The target was the bis(5'-nucleosyl)-tetraphosphatase [asymmetrical] from Chlamydiota.

Target sequence: MKEQSFGVIPLRRGDGEWEILLVLHGKGHWAFPKGHPEEGETPQETATRELFEETALTVKRQLFSQPLKEHYFFKREGGVVEKNVTYLLAEVEGEVEIQVEEISDFRWIPLIQAERLATFPETKRLIQQLQEIGLS

Starting minibinder: SEENETLPEQLELLQAAYDIWFNRKLNRRIKAVLARHPGIGEGALEREIAKIVAQLEREYDAIAARFGSDNPRGLRRYLLANA

This is the structural model for those sequences.
């Protein structure tokens, strides 16, 4: 089974450094907010809607013109899913209010330290790519 | 903290650790198949995935047998350390 999701990699400017938001999905893994498109949505509309629904945050501005992507497999009831996720890299604003049915915790963390918190190698790779982009 | 976890909480945390362990290994092994066989058809890939799932289930059973049913915390720690 193949699935596609869209999300936001959410950054904010702290005291002289970028911070990134990771959310704890369910009981087990730290990753970025994302979800499936609704009928008629563009990828950007899905990404911003899912960000708001899961965290109450909104996009302030896009930080990088190219989407960032991950590709992975996981097992759930019904079999193994092949998943593709496309992320908008953005500065966000607001106060986090998690959607407790899907998200059990959140953490703002300095970008330079964030790789260790991410649970899966695909998310760690995205964080490495962010550091290579060289955000100021 | 671990010392204050009820048995239902310990089992929920074990399930989460299993899911991390399983999906990390699953993803790595499927990607290795795709790298070795870039033109693989969907049917052949499904068969390879079924083999990987069965292998991981057997590996889990062997690991779990080492800890016994009365040590879910030890099994949880092992799975996370070896995911």
């Amino acid at each position: 089974m193949k699935e596609q999701s869209f999300g936001v990699i959410p950054l904010r400017r702290g005291d002289g450094e970028w911070e990134i938001l990771l959310v704890l999905h369910g009981k087990g893994h730290w990753a970025f907010p994302k979800g499936h498109p609704e009928e008629g949505e563009t990828p950007q509309e899905t990404a911003t809607r899912e960000l708001f629904e899961e965290t109450a945050l909104t996009v302030k501005r896009q930080l990088f013109s190219q989407p960032l992507k991950e590709h992975y497999f996981f097992k759930r009831e019904g079999g193994v899913v092949e998943k593709n996720v496309t992320y908008l890299l953005a500065e966000v604003e607001g106060e986090v209010e998690i959607q407790v049915e899907e998200i059990s915790d959140f953490r703002w963390i300095p970008l330079i330290q964030a790789e260790r918190l991410a649970t899966f190698p695909e998310t760690k790779r995205l964080i490495q790519q962010l550091q290579e982009i060289g955000l100021s | 903290s671990e010392e204050n976890e009820t048995l239902p909480e310990q089992l929920e945390l074990l399930q989460a650790a299993y899911d991390i362990w399983f999906n990390r290994k699953l993803n790595r092994r499927i990607k290795a198949v795709l790298a070795r066989h870039p033109g693989i058809g969907e049917g052949a890939l499904e068969r390879e995935i079924a083999k990987i799932v069965a292998q991981l289930e057997r590996e889990y059973d062997a690991i779990a047998a080492r800890f016994g049913s009365d040590n879910p915390r030890g099994l949880r720690r092992y799975l996370l350390a070896n995911a």

All structures and binding outcomes described here were predicted by computer, and none was measured.

I30V+K31I made predicted binding far weaker than that of the starting design. Binder I30 had rested against target F73, while K31 had hydrogen-bonded to the backbone of target H71 and formed a salt bridge with target E122. Isoleucine can supply neither polar interaction, but the variant could not be placed reliably, and neither swap could be singled out.

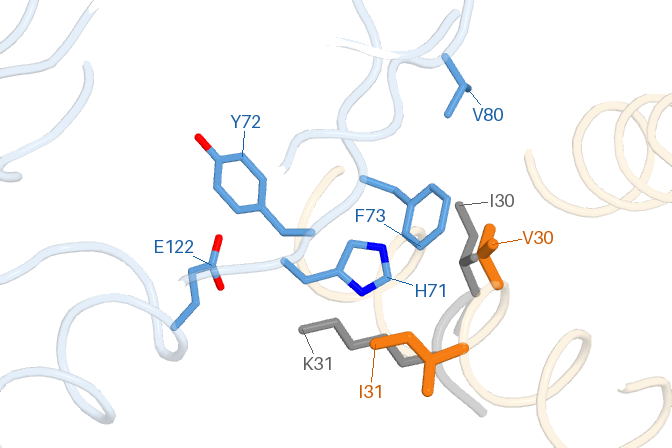
I30V and K31I, with old side chains in gray, new ones in orange, and target H71, Y72, F73, V80 and E122 in blue. In every panel, a dashed line is a polar contact in that particular model; some don't hold up in repeat predictions, and the text doesn't count them.

The N4D+L34N mutant was expected to bind more avidly than the starting design, and it became the working design. Binder loop position 4 had no stable contact before or after, and L34N gave up packing against target F73. Binder L26 and N27 picked up F73 while shedding other contacts, and L13 reached target K27, so helix 1 may have settled more favorably.

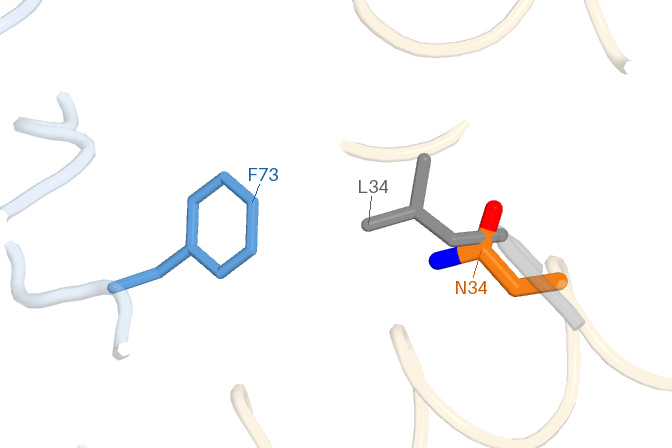
L34N, shown with target F73.

Against the working design, D19T+I20V was predicted to give a poorer binder and was dropped. In helix 1, T19 gained packing against target F74, and V20 retained target T119 and F120. Binder L26 moved from target F74 to V80, but these changes did not clearly explain the decline.

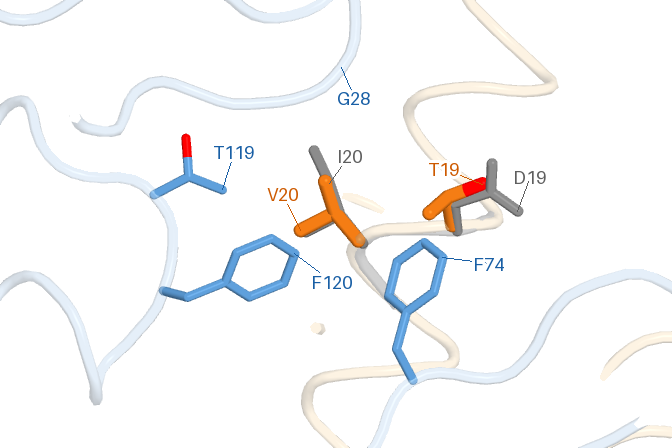
D19T and I20V with target G28, F74, T119 and F120.

Computed affinity following N23D+E42G turned out far lower. Binder D23 still met target F74 and the K75 backbone but lost F120, and binder R24 lost its hydrogen bond to the target T119 backbone. In helix 2, glycine removed the salt bridge to target K2. Either that loss or a new charge beside an aromatic ring could have been costly.

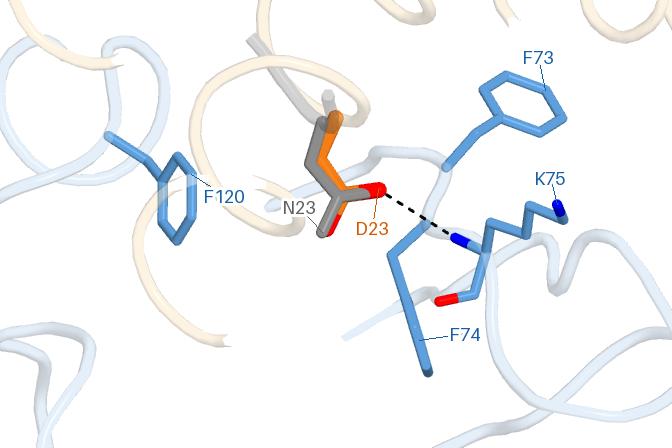
N23D with target F73, F74, K75 and F120.

L13A+I20M weakened modelled binding. Alanine lacked the contact that binder L13 had made with target K27, and M20 kept target T119 but no longer lay against F120. Both swaps thus reduced packing along helix 1, a plausible cause of the decline.

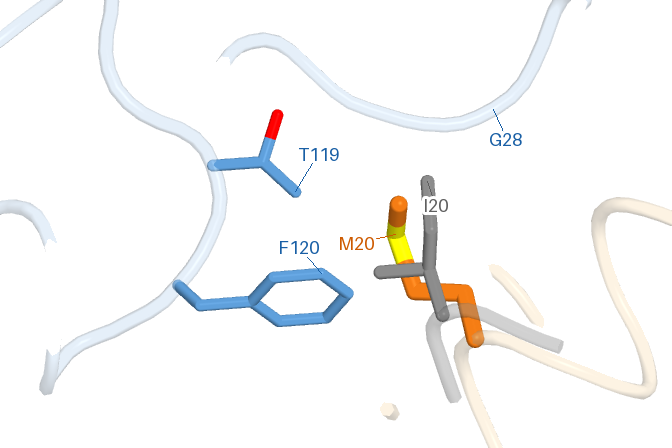
I20M with target G28, T119 and F120.

The I30V+E42M mutant was expected to bind much less avidly than the working design. Binder V30 still met target F73, whereas M42 traded the salt bridge with target K2 for a glancing contact with target E82. The missing charge pair was the more visible loss, although the smaller valine may also have covered F73 less well.

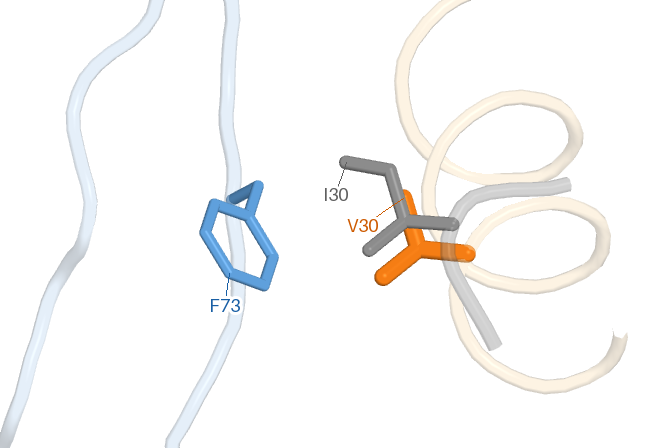
I30V, shown with target F73.

E5L+R24I was predicted to yield a better binder, and both swaps entered the working design. Binder loop position 5 still had no lasting target contact. At position 24, isoleucine gave up arginine's hydrogen bond to the target T119 backbone, kept F120 and added P121. A compact nonpolar side chain probably suited these two rings, though R24I was not tested alone.

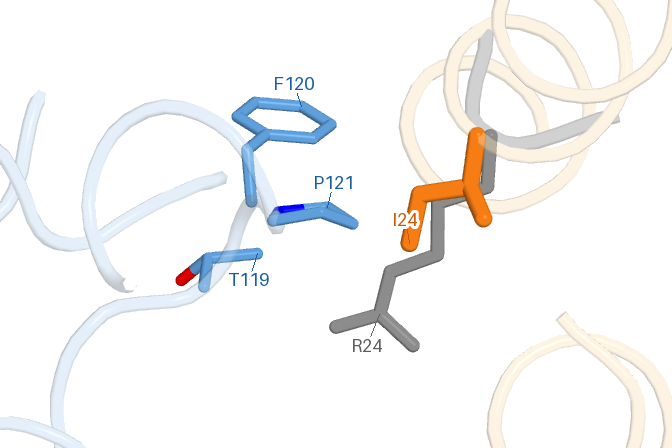
R24I with target T119, F120 and P121.

Predicted affinity after I24E+L26M+E42L+V53T was far lower. No dependable bound structure emerged. Previously, binder I24 had packed against target F120 and P121, L26 against target F73 and F74, and V53 against target K75, while E42 had paired with target K2. Making two packing residues polar and removing a salt bridge may have had a cumulative cost.

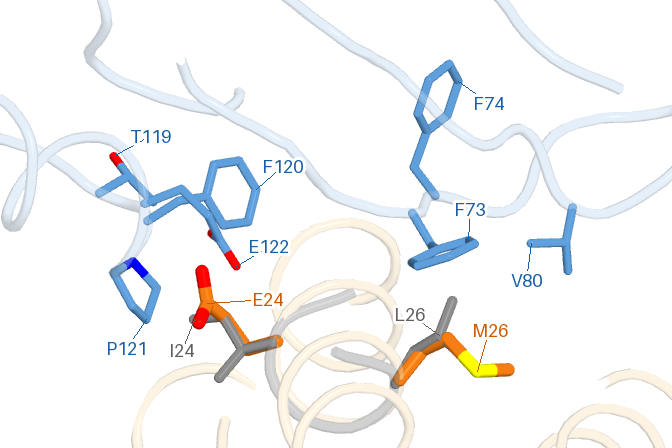
I24E and L26M overlaid on the earlier design's pose, with target F73, F74, V80 and T119 to E122.

I24A+E42R made computed binding much weaker. Binder A24 only grazed target F120 and lost P121, while R42 carried the same charge as target K2 and found no stable partner. New packing of binder N23 and N27, against target F120 and Y72 respectively, apparently did not compensate.

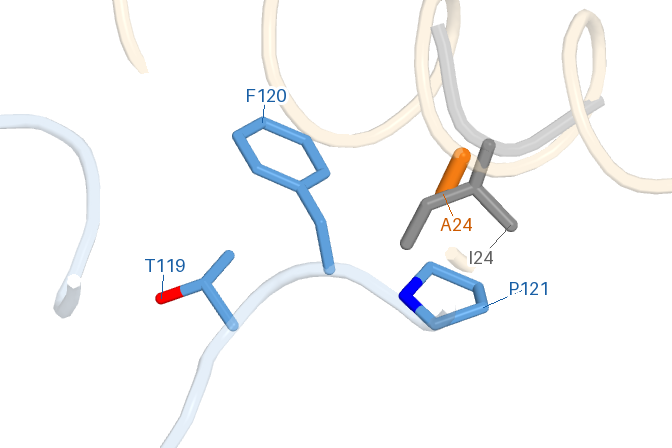
I24A with target T119, F120 and P121.

The I20V+K25H mutant was expected to bind about as well as the working design and was not retained. Binder V20 lost isoleucine's contact with target G28 but kept T119 and F120, and position 25 engaged the target with neither side chain. A salt bridge between binder K31 and target E122 reappeared without evident net benefit.

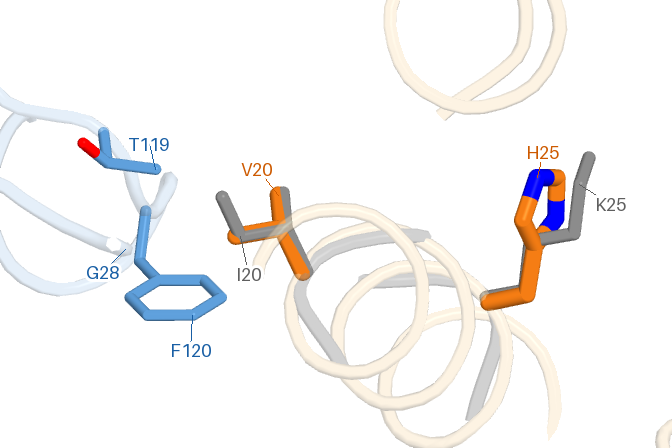
I20V and K25H with target G28, T119 and F120.

L11E+I20V was predicted to leave binding essentially unchanged, so the working design stood. Binder position 11 had no persistent target contact, which may explain why a charge was tolerated there. V20 again held target T119 and F120 without G28, suggesting that the G28 contact was dispensable.

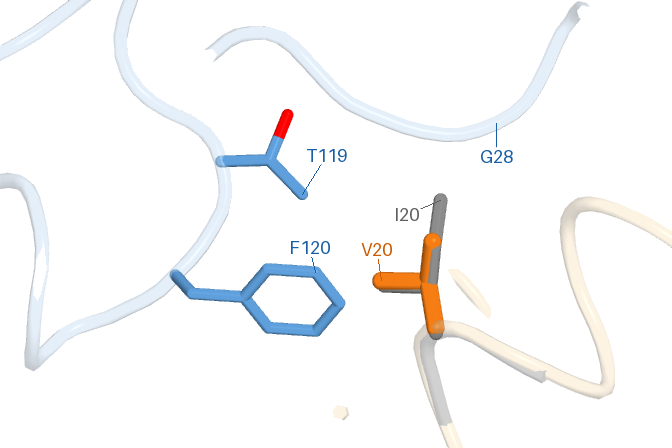
I20V with target G28, T119 and F120.

Modelled affinity following L13E+A16Y+I24Y+N27H fell sharply. Binder L13 had packed against target K27, A16 had skimmed target K27 and G28, I24 had covered target F120 and P121, and N27 had hydrogen-bonded to the target F73 backbone. Three added rings might have crowded this face of helix 1, but the variant's placement was too uncertain to tell.

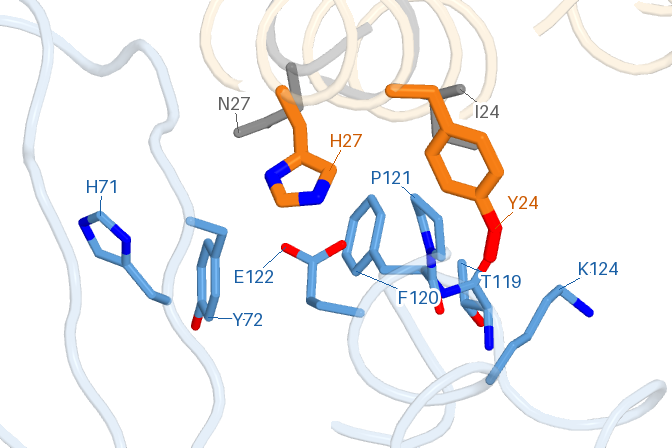
I24Y and N27H with target H71, Y72, T119 to E122 and K124.

A16I+I24L made predicted binding far weaker. The larger binder I16 packed against target K27, while L13 lost that contact, and L24 met target F120 and P121 as isoleucine had. Bulk at position 16 or altered branching at 24 may have mattered, but the contacts did not account for so large a drop.

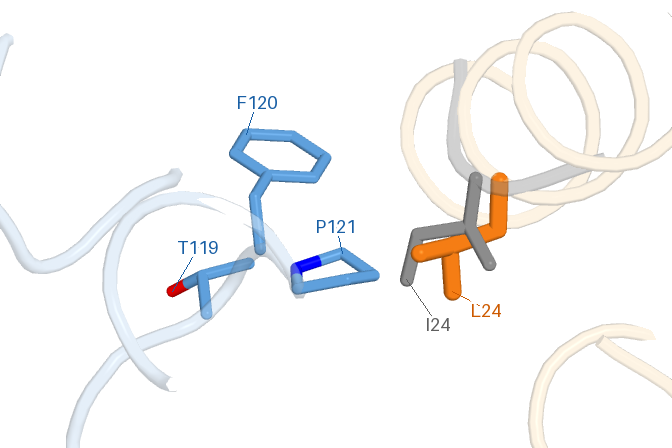
I24L with target T119, F120 and P121.

The L13I+N23S+I24T+I30L mutant was expected to bind far less avidly. Binder S23 touched target F120 but lost F74 and the hydrogen bond to the K75 backbone. T24 merely brushed target F120, I13 lost target K27, and L30 kept target F73. Binder L26 and V53 also let go of target F74 and K75, so a looser hold on that strand probably contributed, despite new contacts with target V80 and Y72.

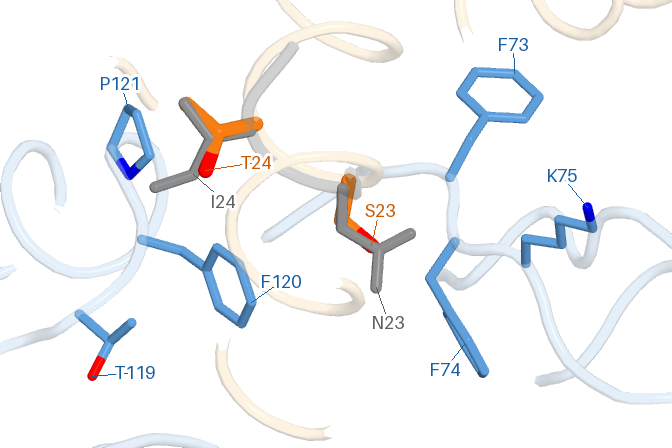
N23S and I24T with target F73 to K75 and T119 to P121.

Against the working design, I20F+I24Y+N27Y+L45A was predicted to give a much poorer binder. Binder F20 and Y24 still occupied the patch around target F120, and A45 lost a marginal contact with target F73. Y27 reached target Y72, P121 and E122, hydrogen-bonding to the last, but abandoned both the packing and the backbone hydrogen bond at F73. Those new contacts may have been a poor substitute.

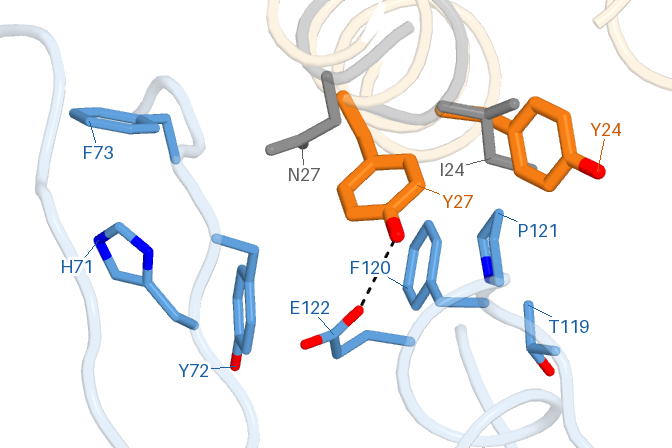
I24Y and N27Y with target H71 to F73 and T119 to E122.

Computed affinity following D19T+I20V+F22V+K25H turned out higher, and this variant became the working design. Binder T19 gained target F74, V20 kept target T119 and F120, V22 kept target K75, and H25 remained unengaged. Binder N23 added packing against target K75 and F120, while L26 shifted from target F74 to V80. Because I20V+K25H had been neutral, the gain pointed to D19T, F22V or their interplay with the other swaps. D19T+I20V had been unfavorable in an earlier design, so context seemed to matter.

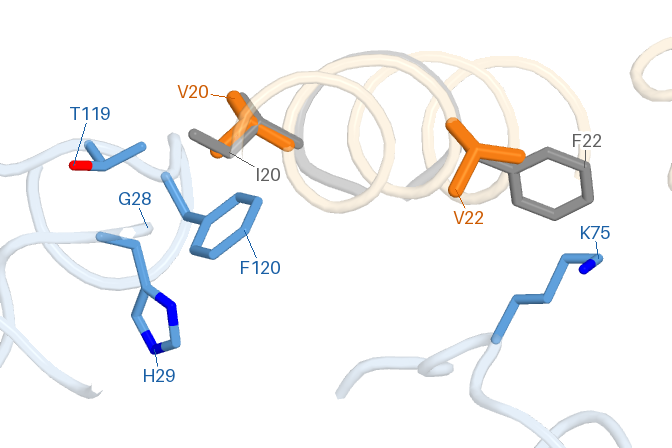
I20V and F22V with target G28, H29, K75, T119 and F120.

K31R+N34K made no appreciable difference to predicted binding and was not adopted. Binder R31 turned a faint contact with target E122 into a salt bridge, and K34 just reached target H71 and F73. As with the earlier bridge from K31, pairing with E122 seemed to add little.

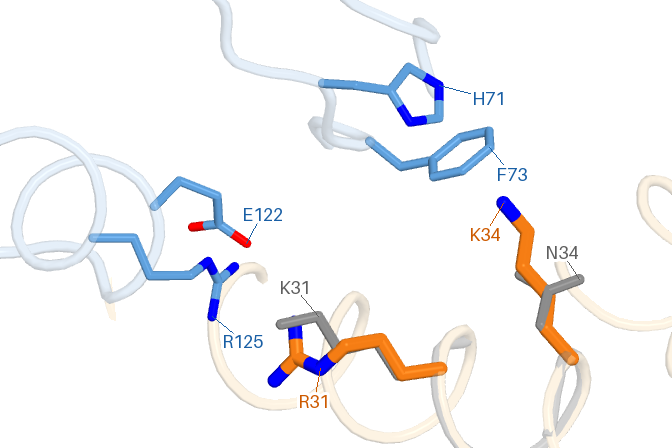
K31R and N34K with target H71, F73, E122 and R125.

The best design overall carried N4D+E5L+D19T+I20V+F22V+R24I+K25H+L34N. It was predicted to bind far better than the starting design, through a confidently modelled interface.

Final sequence: SEEDLTLPEQLELLQAAYTVWVNIHLNRRIKAVNARHPGIGEGALEREIAKIVAQLEREYDAIAARFGSDNPRGLRRYLLANA

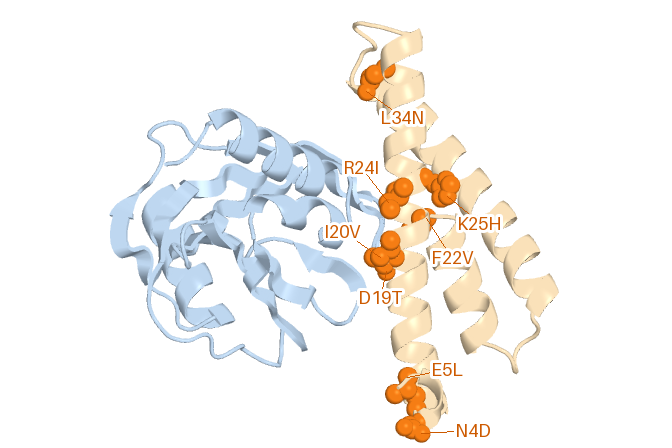
The whole final complex, with the target in pale blue, the binder in pale orange and side chains that differ from the start as orange spheres.

The predictions favored a binder whose helix 1 spanned the target's F73 to K75 strand and its T119 to P121 patch. Along the strand, binder N23 and N27 supplied small amides that hydrogen-bonded to the target backbone, surrounded by packing from T19, V22, L26 and I30. At the patch, the preferred side chains were compact, nonpolar and β-branched: valine or isoleucine at binder position 20 and isoleucine at 24. Binder E12 and L13 lay against target K27, and Y18 hydrogen-bonded to target K75. Helix 2 added nonpolar packing from I49 and V53, with acidic E42 and E57 pairing with target K2 and K75, respectively.

The predictions disfavored every variant that replaced binder E42, N23, N27, I30, L13 or the newly introduced I24, or that enlarged A16 or put methionine or phenylalanine at position 20. These swaps always came with others, so their individual costs remained inferences. Changes at binder positions 4, 5, 11, 25 and 34 were tolerated, and a salt bridge to target E122 brought no clear predicted gain.